Interviewer: How does a binder grip a helical surface where small glycines and alanines lie among charged side chains? That is the problem posed by this site on bacterial 3-sulfinopropanoyl-CoA desulfinase.

The target sequence is: MLGGLELGRINVAARGAGIAEGALKMAVDYAQERETFGQPISQHQAVQLKLANMATRVEASKLLVGSAANKFDSGERCDMEAGMAKYFASEAGVFCSQEAMRIFGGYSYSTEYEIERFYRDAMLMCIGEGTNELQQLIIAKQLLERNKG

The starting minibinder, 93 residues long, is: MLKELIGITYDFGRDGPDDDSYSLFFFLLQLIFYLRIKKKKKGDDDDDDAVEEVLVSLLFSLFDYYIDNAKNDRDKRVYKRYKRRVKRFLRRI

The predicted pose of the binder on its target:
Amino acid sequence: MLGGLELGRINVAARGAGIAEGALKMAVDYAQERETFGQPISQHQAVQLKLANMATRVEASKLLVGSAANKFDSGERCDMEAGMAKYFASEAGVFCSQEAMRIFGGYSYSTEYEIERFYRDAMLMCIGEGTNELQQLIIAKQLLERNKG
Amino acid sequence: MLKELIGITYDFGRDGPDDDSYSLFFFLLQLIFYLRIKKKKKGDDDDDDAVEEVLVSLLFSLFDYYIDNAKNDRDKRVYKRYKRRVKRFLRRI
């Protein structure tokens, strides 16, 4: 195999990370527009904590995808890194879309369909290019092999 | 270069139009990229060259279709931007 599996996994991971950021941006924009008690909901600490958690996962996903792609491009073995990127970024897409739905659902029922698209897309990334359970097994196998010496 | 490919894929995941058709863009571009890598490592293969030529033609026909049939100006601009980006990318690899 010419690295086709790693290529596909890193590419799916990139899509998952993009979905996570898209959901985050929608939530950030909504939180700054929607007001309760005379101020944007972005001023509520509960919303701020959700946005912070989403933003952190987006950044972590971008770093993992970038690292895996760099190793692929350099010709280094990257099956573990591709698995890590795919597993984490697909989960980040689900997490960020769910949190965005919670931010929207509390204050805007009519926008639910658009954010639900991100959730559907994120779920497909969890299934595509091998399940996340398969990625976890690949990661563990490579971690153990690389540390045998 | 996979790093450039994933940038395109990432941006599509973030910004892409709200329809299922853009998943086909990812699949086609990924296959073209794979064939280009294979060619660099193993050299020319007449069947692979024929398949690549069809996939490239199909990819740009698909972009043109969605540009012409975009539901609003925002989606049209997104498809045009990604068409240019993909064209530059394929020229470099």

Designer: It has to cover the nonpolar patches while accommodating the charges around them. All structures and binding effects here come from evaluating computer models, not from measurement.

Interviewer: What happens when the binder takes K3E and F26W?

Designer: K3, in the binder's first helix, hydrogen bonds to target N70 and D73, while F26, in the second, rests against target R15. Predicted affinity is lower. W26 still meets R15, but E3 hardly reaches either partner, perhaps because an acid is unwelcome beside D73. Either swap could contribute.

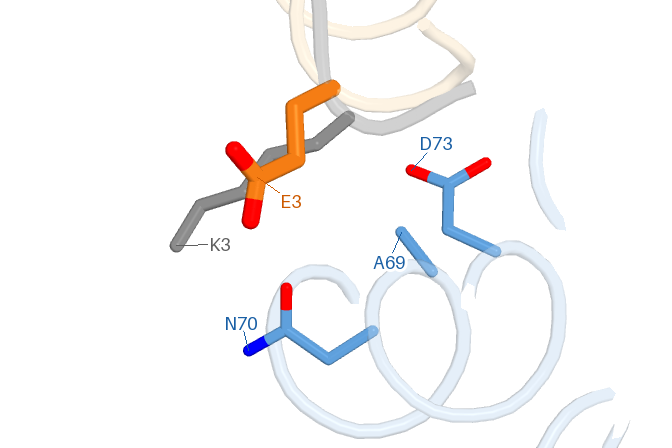
Close-up of K3E with target A69, N70 and D73, showing the old side chain in gray, the new one in orange and target residues in blue. Each close-up shows one of several predicted models, with close polar atoms joined by dashes; the text goes by what most predictions agree on, which may be fewer bonds.

Interviewer: And L2R with I6V, both in the first helix?

Designer: Binder L2 lies against target L7, I10, A69 and F72, with a backbone hydrogen bond to D73. Binder I6 covers target I10, A14, V65 and A69. This mutant is a much poorer predicted binder, with no reliable placement on the target. Putting a charge into that greasy patch while trimming a neighbor is a plausible cause.

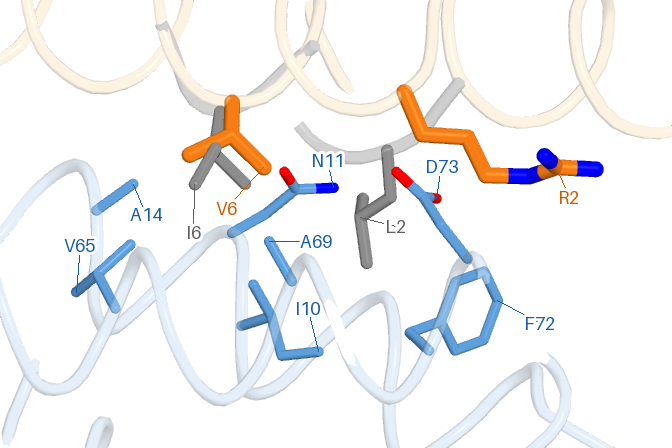
L2R and I6V near target I10, A14, V65, A69, F72 and D73.

Interviewer: What about T9V, Y10I, G13A and K42E?

Designer: In the first helix, T9 hydrogen bonds to target N11, Y10 spans target A14 to E21 and hydrogen bonds to the latter, and G13 makes little contact. K42, in the second helix, touches target L2. Predicted affinity is much higher, so this becomes the parent sequence. V9 now meets target A14 and R15, I10 meets A14, A17 and K62, and A13 settles against R15 and G18. E42 only grazes the target. Compact nonpolar groups probably suit this shallow surface, and alanine favors a helix more than glycine does, but no swap can claim the credit alone.

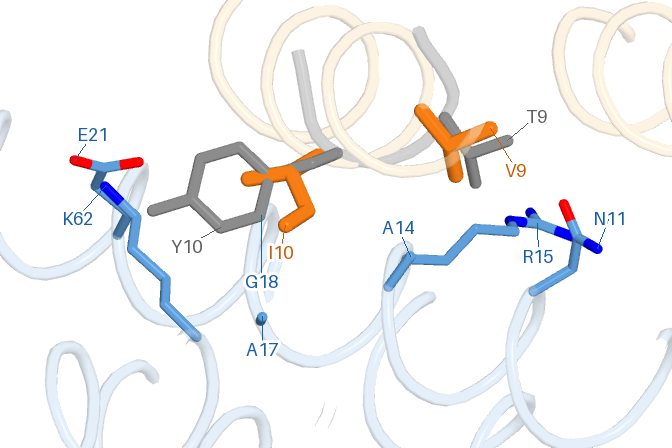
Y10I and T9V with target N11, A14, R15, A17, G18, E21 and K62.

Interviewer: From that parent, how do L2K, R14H, P17R and K38R fare?

Designer: Binder L2 occupies its nonpolar patch, and R14 forms a salt bridge with target E21. P17, in the following loop, skims target R117, and K38 touches target L2. The set is expected to hurt badly, and the model finds no convincing arrangement. A buried charge at position 2 and a lost salt bridge are both suspects.

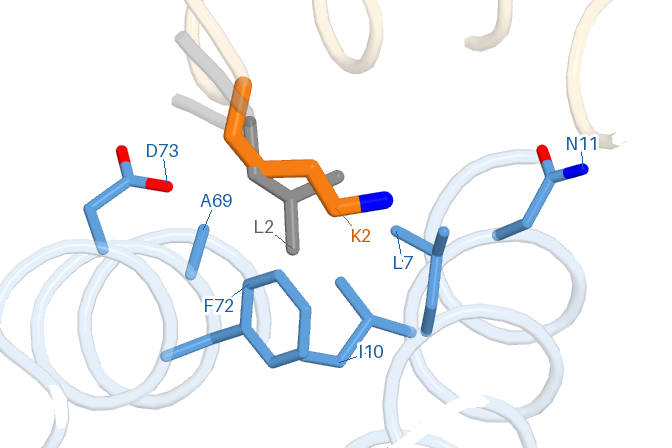
L2K among target L7, I10, N11, A69, F72 and D73.

Interviewer: Take A13L, R14M, K41M and R74Q.

Designer: A13 sits against target R15 and G18, and R14 pairs with target E21. K41 is marginal to the interface, and R74 has no consistent partner. The combination is computed to be strongly unfavorable. Without a dependable pose, I can only suggest that leucine crowds a tight spot and that methionine cannot replace arginine's charge.

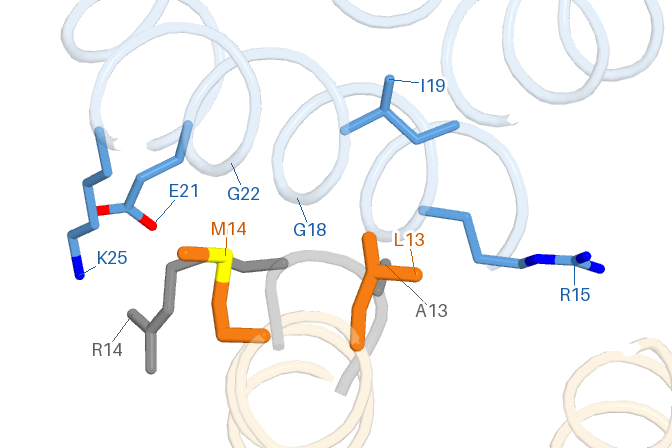
R14M and A13L with target R15, G18, I19, E21, G22 and K25.

Interviewer: What do K3W, I10L, R14H and Q30H do?

Designer: Binder K3 lies along target G66 and A69, and binder I10 against A14, A17 and K62. R14 holds target E21, and Q30 touches target L7 and N11. Predicted affinity is far lower, and the binder's position is uncertain. Histidine is shorter than arginine and mostly neutral, so it may lose the pairing with E21, though three other contact residues change too.

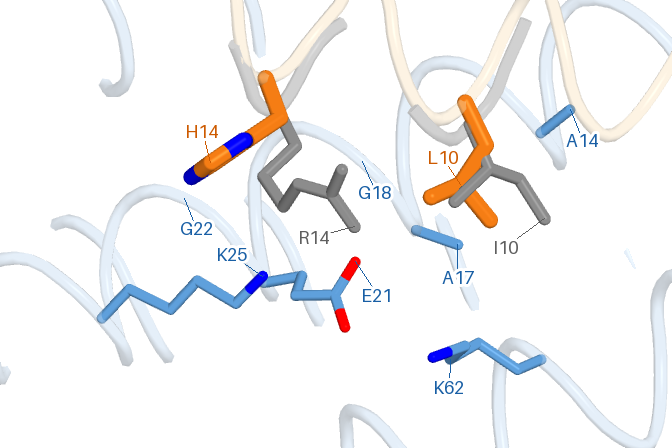
R14H and I10L near target A14, A17, G18, E21, G22, K25 and K62.

Interviewer: How about R14K and D18E?

Designer: R14 bridges to target E21, while D18, in the loop, touches target R117 and bridges to R120. The result is a poorer predicted binder. K14 still lies on target G18, E21 and G22, but both salt bridges disappear, and E18 ends up near the target's acidic E114. Both swaps preserve charge, so reach and geometry appear to matter.

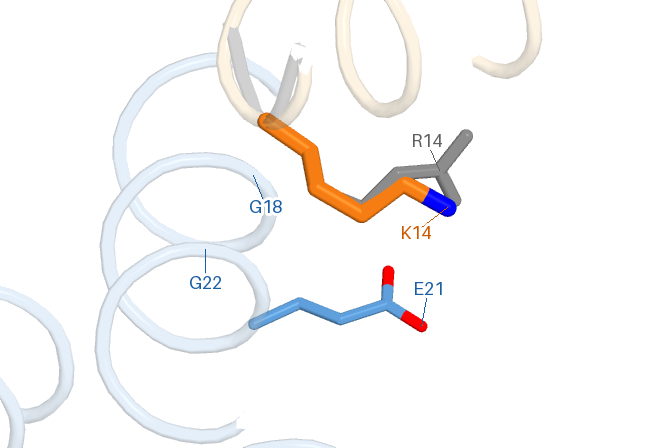
R14K with target G18, E21 and G22.

Interviewer: And I6T, R14E, P17A and D18E together?

Designer: I6 covers target A14, V65 and A69, P17 brushes target R117, and R14 and D18 make their salt bridges. These swaps are expected to hurt. T6 loses A69, A17 remains peripheral on the binder's loop, and E18 has only a backbone hydrogen bond to R117. E14 faces target E21, which probably turns attraction into repulsion.

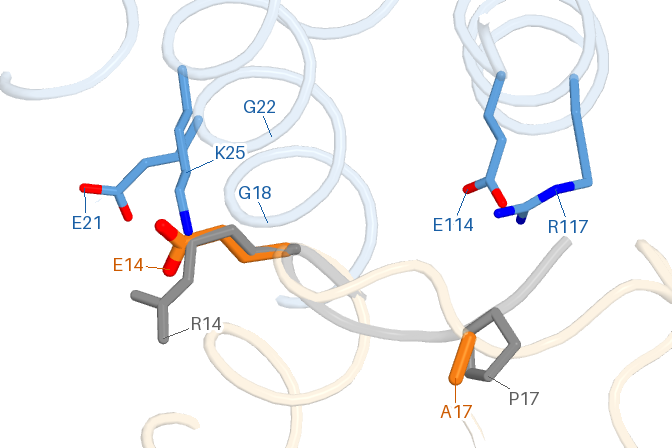
R14E and P17A with target G18, E21, G22, K25, E114 and R117.

Interviewer: What comes of M1L, L2I, R14H and S23P?

Designer: Binder M1 and L2 make backbone hydrogen bonds to target D73, with L2 also in the nonpolar patch. R14 pairs with target E21, and S23 hydrogen bonds to target R15. Predicted affinity is much lower. All those polar links vanish, and I2 keeps target A69 and F72 but loses L7 and I10. Proline may also distort the second helix, so the blame cannot be narrowed down.

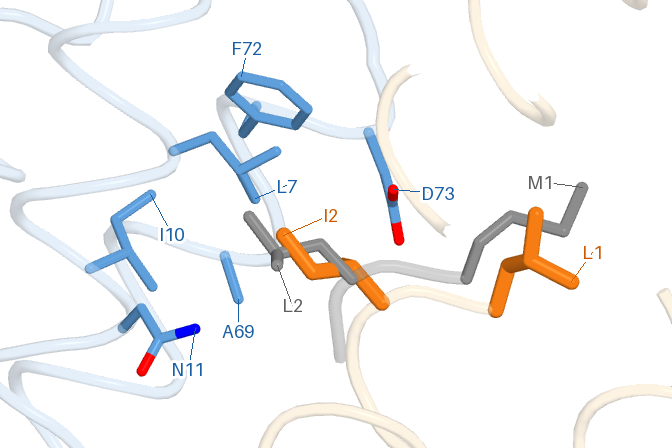
L2I and M1L near target L7, I10, N11, A69, F72 and D73.

Interviewer: What about L2A with D18H?

Designer: Binder L2 contacts target L7, I10, A69 and F72, and D18 lies by target R117 and bridges to R120. The pair is computed to be favorable and becomes the parent sequence. A2 keeps F72 and the backbone bond to D73. H18 nestles among target I19, R117, F118 and D121, hydrogen bonding to D121 and, through backbone, to R120. Binder D19 and D20 now form salt bridges with R117 and R120, respectively. The better-connected loop looks like the explanation, although neither swap appears alone.

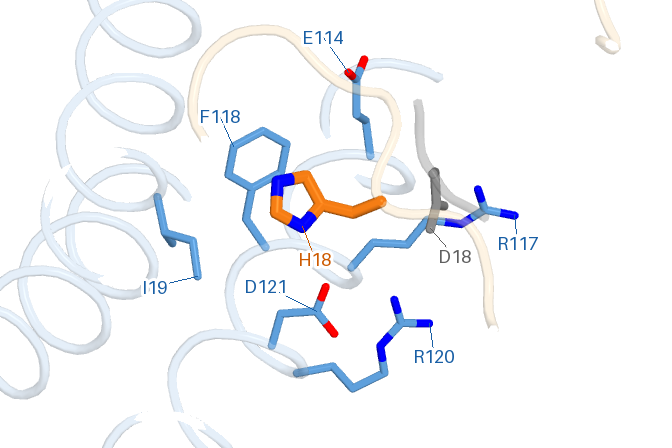
D18H with target I19, E114, R117, F118, R120 and D121.

Interviewer: On that background, consider M1K, L5F, F26Y and Q30E.

Designer: M1 and L5 have only glancing contacts. F26 rests on target R15, and Q30 hydrogen bonds to target N11. This is a poorer predicted binder. K1 reaches target D73, F5 meets L7 and N11, and Y26 keeps R15. E30 retains its hydrogen bond but approaches the target's acidic E129. Binder H18 also loses target I19 and its bond to R120, which may outweigh the additions.

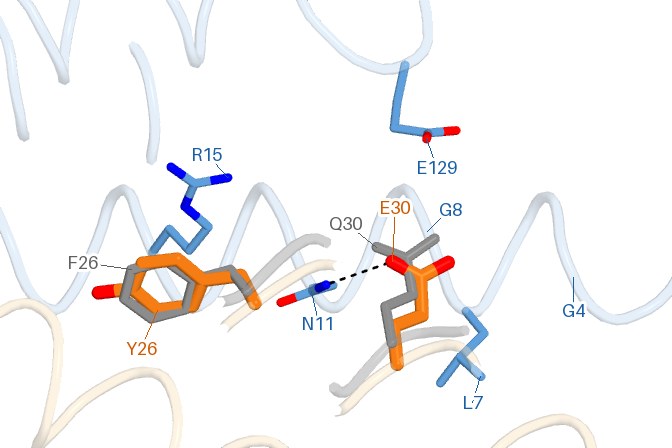
Q30E and F26Y with target G4, L7, G8, N11, R15 and E129.

Interviewer: And I6A with Q30E?

Designer: I6 covers target A14, V65 and A69, and Q30 bonds to target N11. Predicted affinity is about the same, so the parent sequence stays. A6 scarcely reaches its neighbors, while E30 loses N11 and sits near E129. The contacts do not explain why this costs so little.

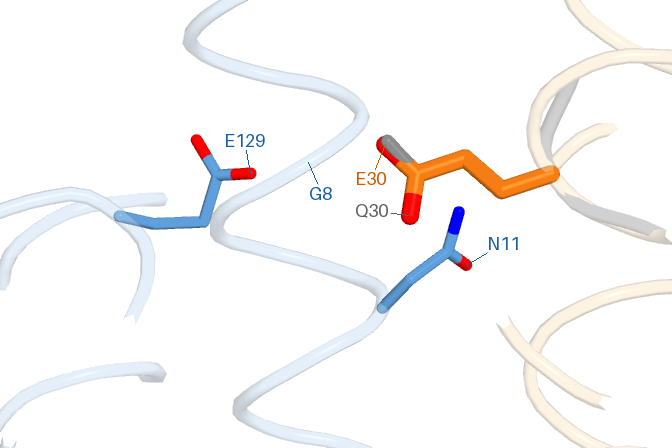
Q30E near target G8, N11 and E129.

Interviewer: How do K3Q, D19N, D20P and S23V do?

Designer: K3 touches target G66 and D73, D19 and D20 pair with target R117 and R120, and S23 bonds to target R15. The mutant is expected to hurt binding. Q3 gains a hydrogen bond to the backbone of G66, and V23 still touches R15, but N19 and P20 have no lasting partners. Losing the loop's salt bridges is the likeliest cost.

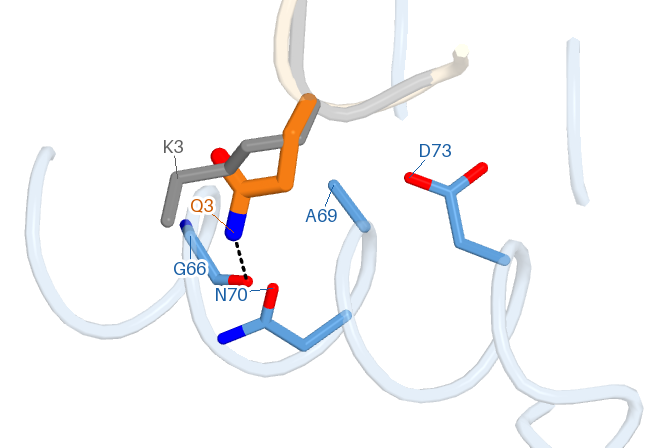
K3Q with target G66, A69, N70 and D73.

Interviewer: What about just F26Y and Q30E?

Designer: F26 lies on target R15, and Q30 bonds to target N11. Predicted affinity is lower. Both contacts survive, but E30 is near target E129 and binder H18 again loses I19 and its R120 bond. Since Q30E is tolerated alongside I6A, suspicion falls on the tyrosine, although its own contacts offer no clear reason.

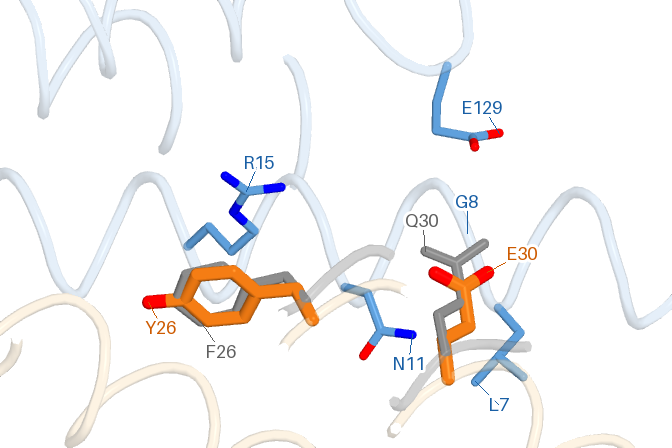
Q30E and F26Y with target L7, G8, N11, R15 and E129.

Interviewer: Take D15Q, Y34I, I37A and E42M.

Designer: D15 and E42 are at the interface's fringe. On the second helix, Y34 covers target L2, G4 and L7, and I37 meets target F72. The changes are computed to be highly unfavorable. I34 only grazes L7, and the other new residues make no regular contact. Shrinking the two large side chains probably leaves that nonpolar surface uncovered.

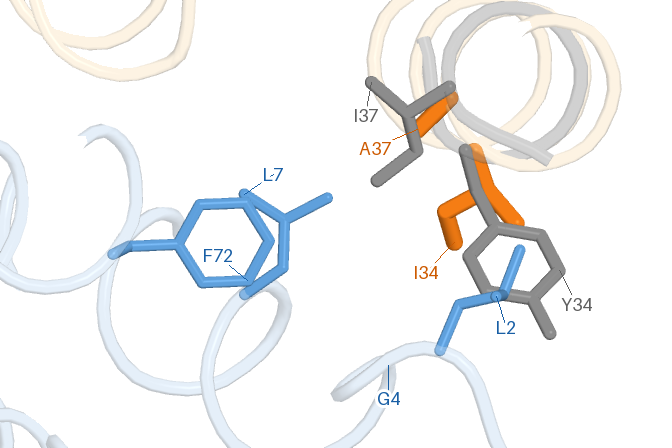
Y34I and I37A near target L2, G4, L7 and F72.

Interviewer: And L5F with Q30E?

Designer: L5 just brushes target L7, while Q30 bonds to target N11. Predicted affinity is essentially unchanged, and the parent is retained. F5 and E30 both contact L7 and N11, but E30 is close to target E129, and binder Y34 and K38 lose target L2. Gains and losses may cancel.

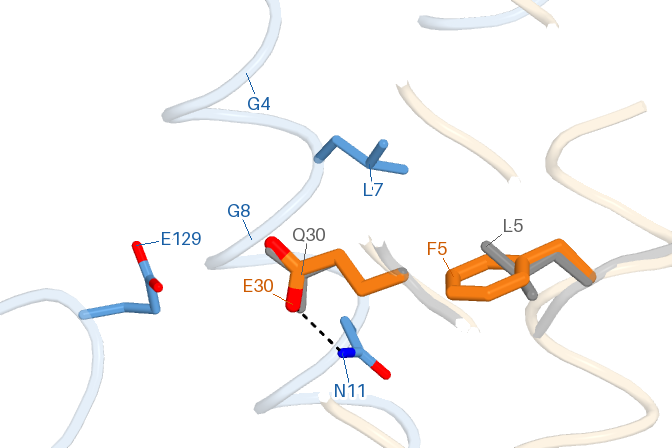
Q30E and L5F with target G4, L7, G8, N11 and E129.

Interviewer: What happens with D19N, D20A, K41D and D48E?

Designer: D19 and D20 pair with target R117 and R120, K41 touches target L2, and D48 has no regular partner. This mutant is a poorer predicted binder. N19 and A20 disengage, D41 only skims target M1, and E48 stays uninvolved. Binder K71 gains a salt bridge to target E114, apparently too little to replace the loop's acids.

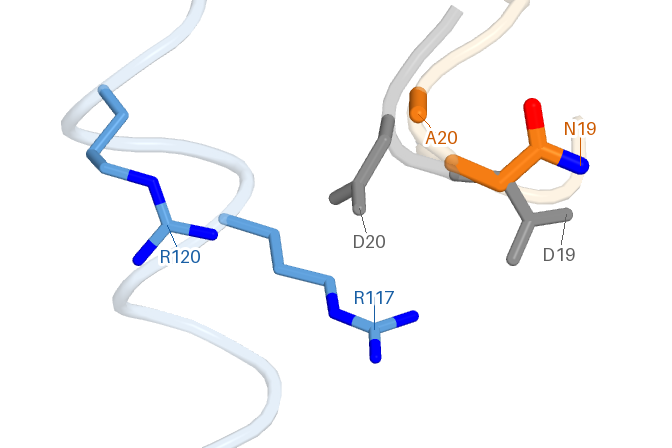
D19N and D20A with target R117 and R120.

Interviewer: Which design comes out best overall?

Designer: The one carrying L2A, T9V, Y10I, G13A, D18H and K42E. It is a much better predicted binder than the start, with a confidently modelled interface.

Its sequence is: MAKELIGIVIDFARDGPHDDSYSLFFFLLQLIFYLRIKKKKEGDDDDDDAVEEVLVSLLFSLFDYYIDNAKNDRDKRVYKRYKRRVKRFLRRI

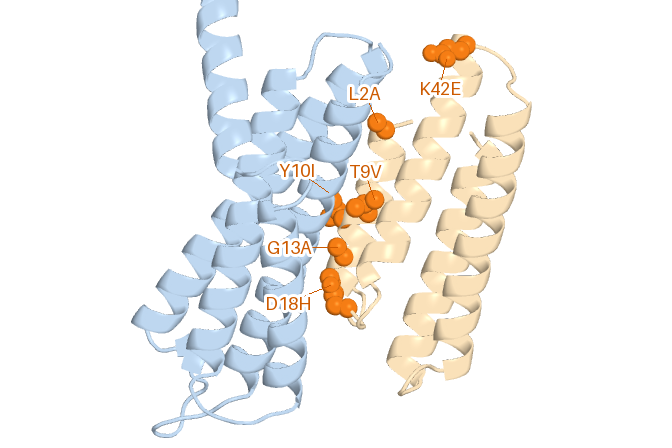
The whole final complex, with the target in pale blue, the binder in pale orange and side chains that differ from the start as orange spheres.

Interviewer: So what does this target want from a binder?

Designer: The predictions favor compact nonpolar residues at binder positions 9, 10 and 13, along the target helix from A14 to G18, with R14 reaching target E21. In the loop, they favor H18 beside target F118 and D121, followed by acids at 19 and 20 for target R117 and R120. On the second helix, they favor F26 against target R15 and large side chains at 34 and 37 over target L2, L7 and F72. Alanine is enough at binder position 2, and position 6 seems to tolerate it.

They argue against a positive charge at binder position 2, replacing R14, enlarging F26, neutralizing the loop's acids, or shrinking Y34 and I37 together. Because these swaps all come in groups, each preference for a single position remains an inference.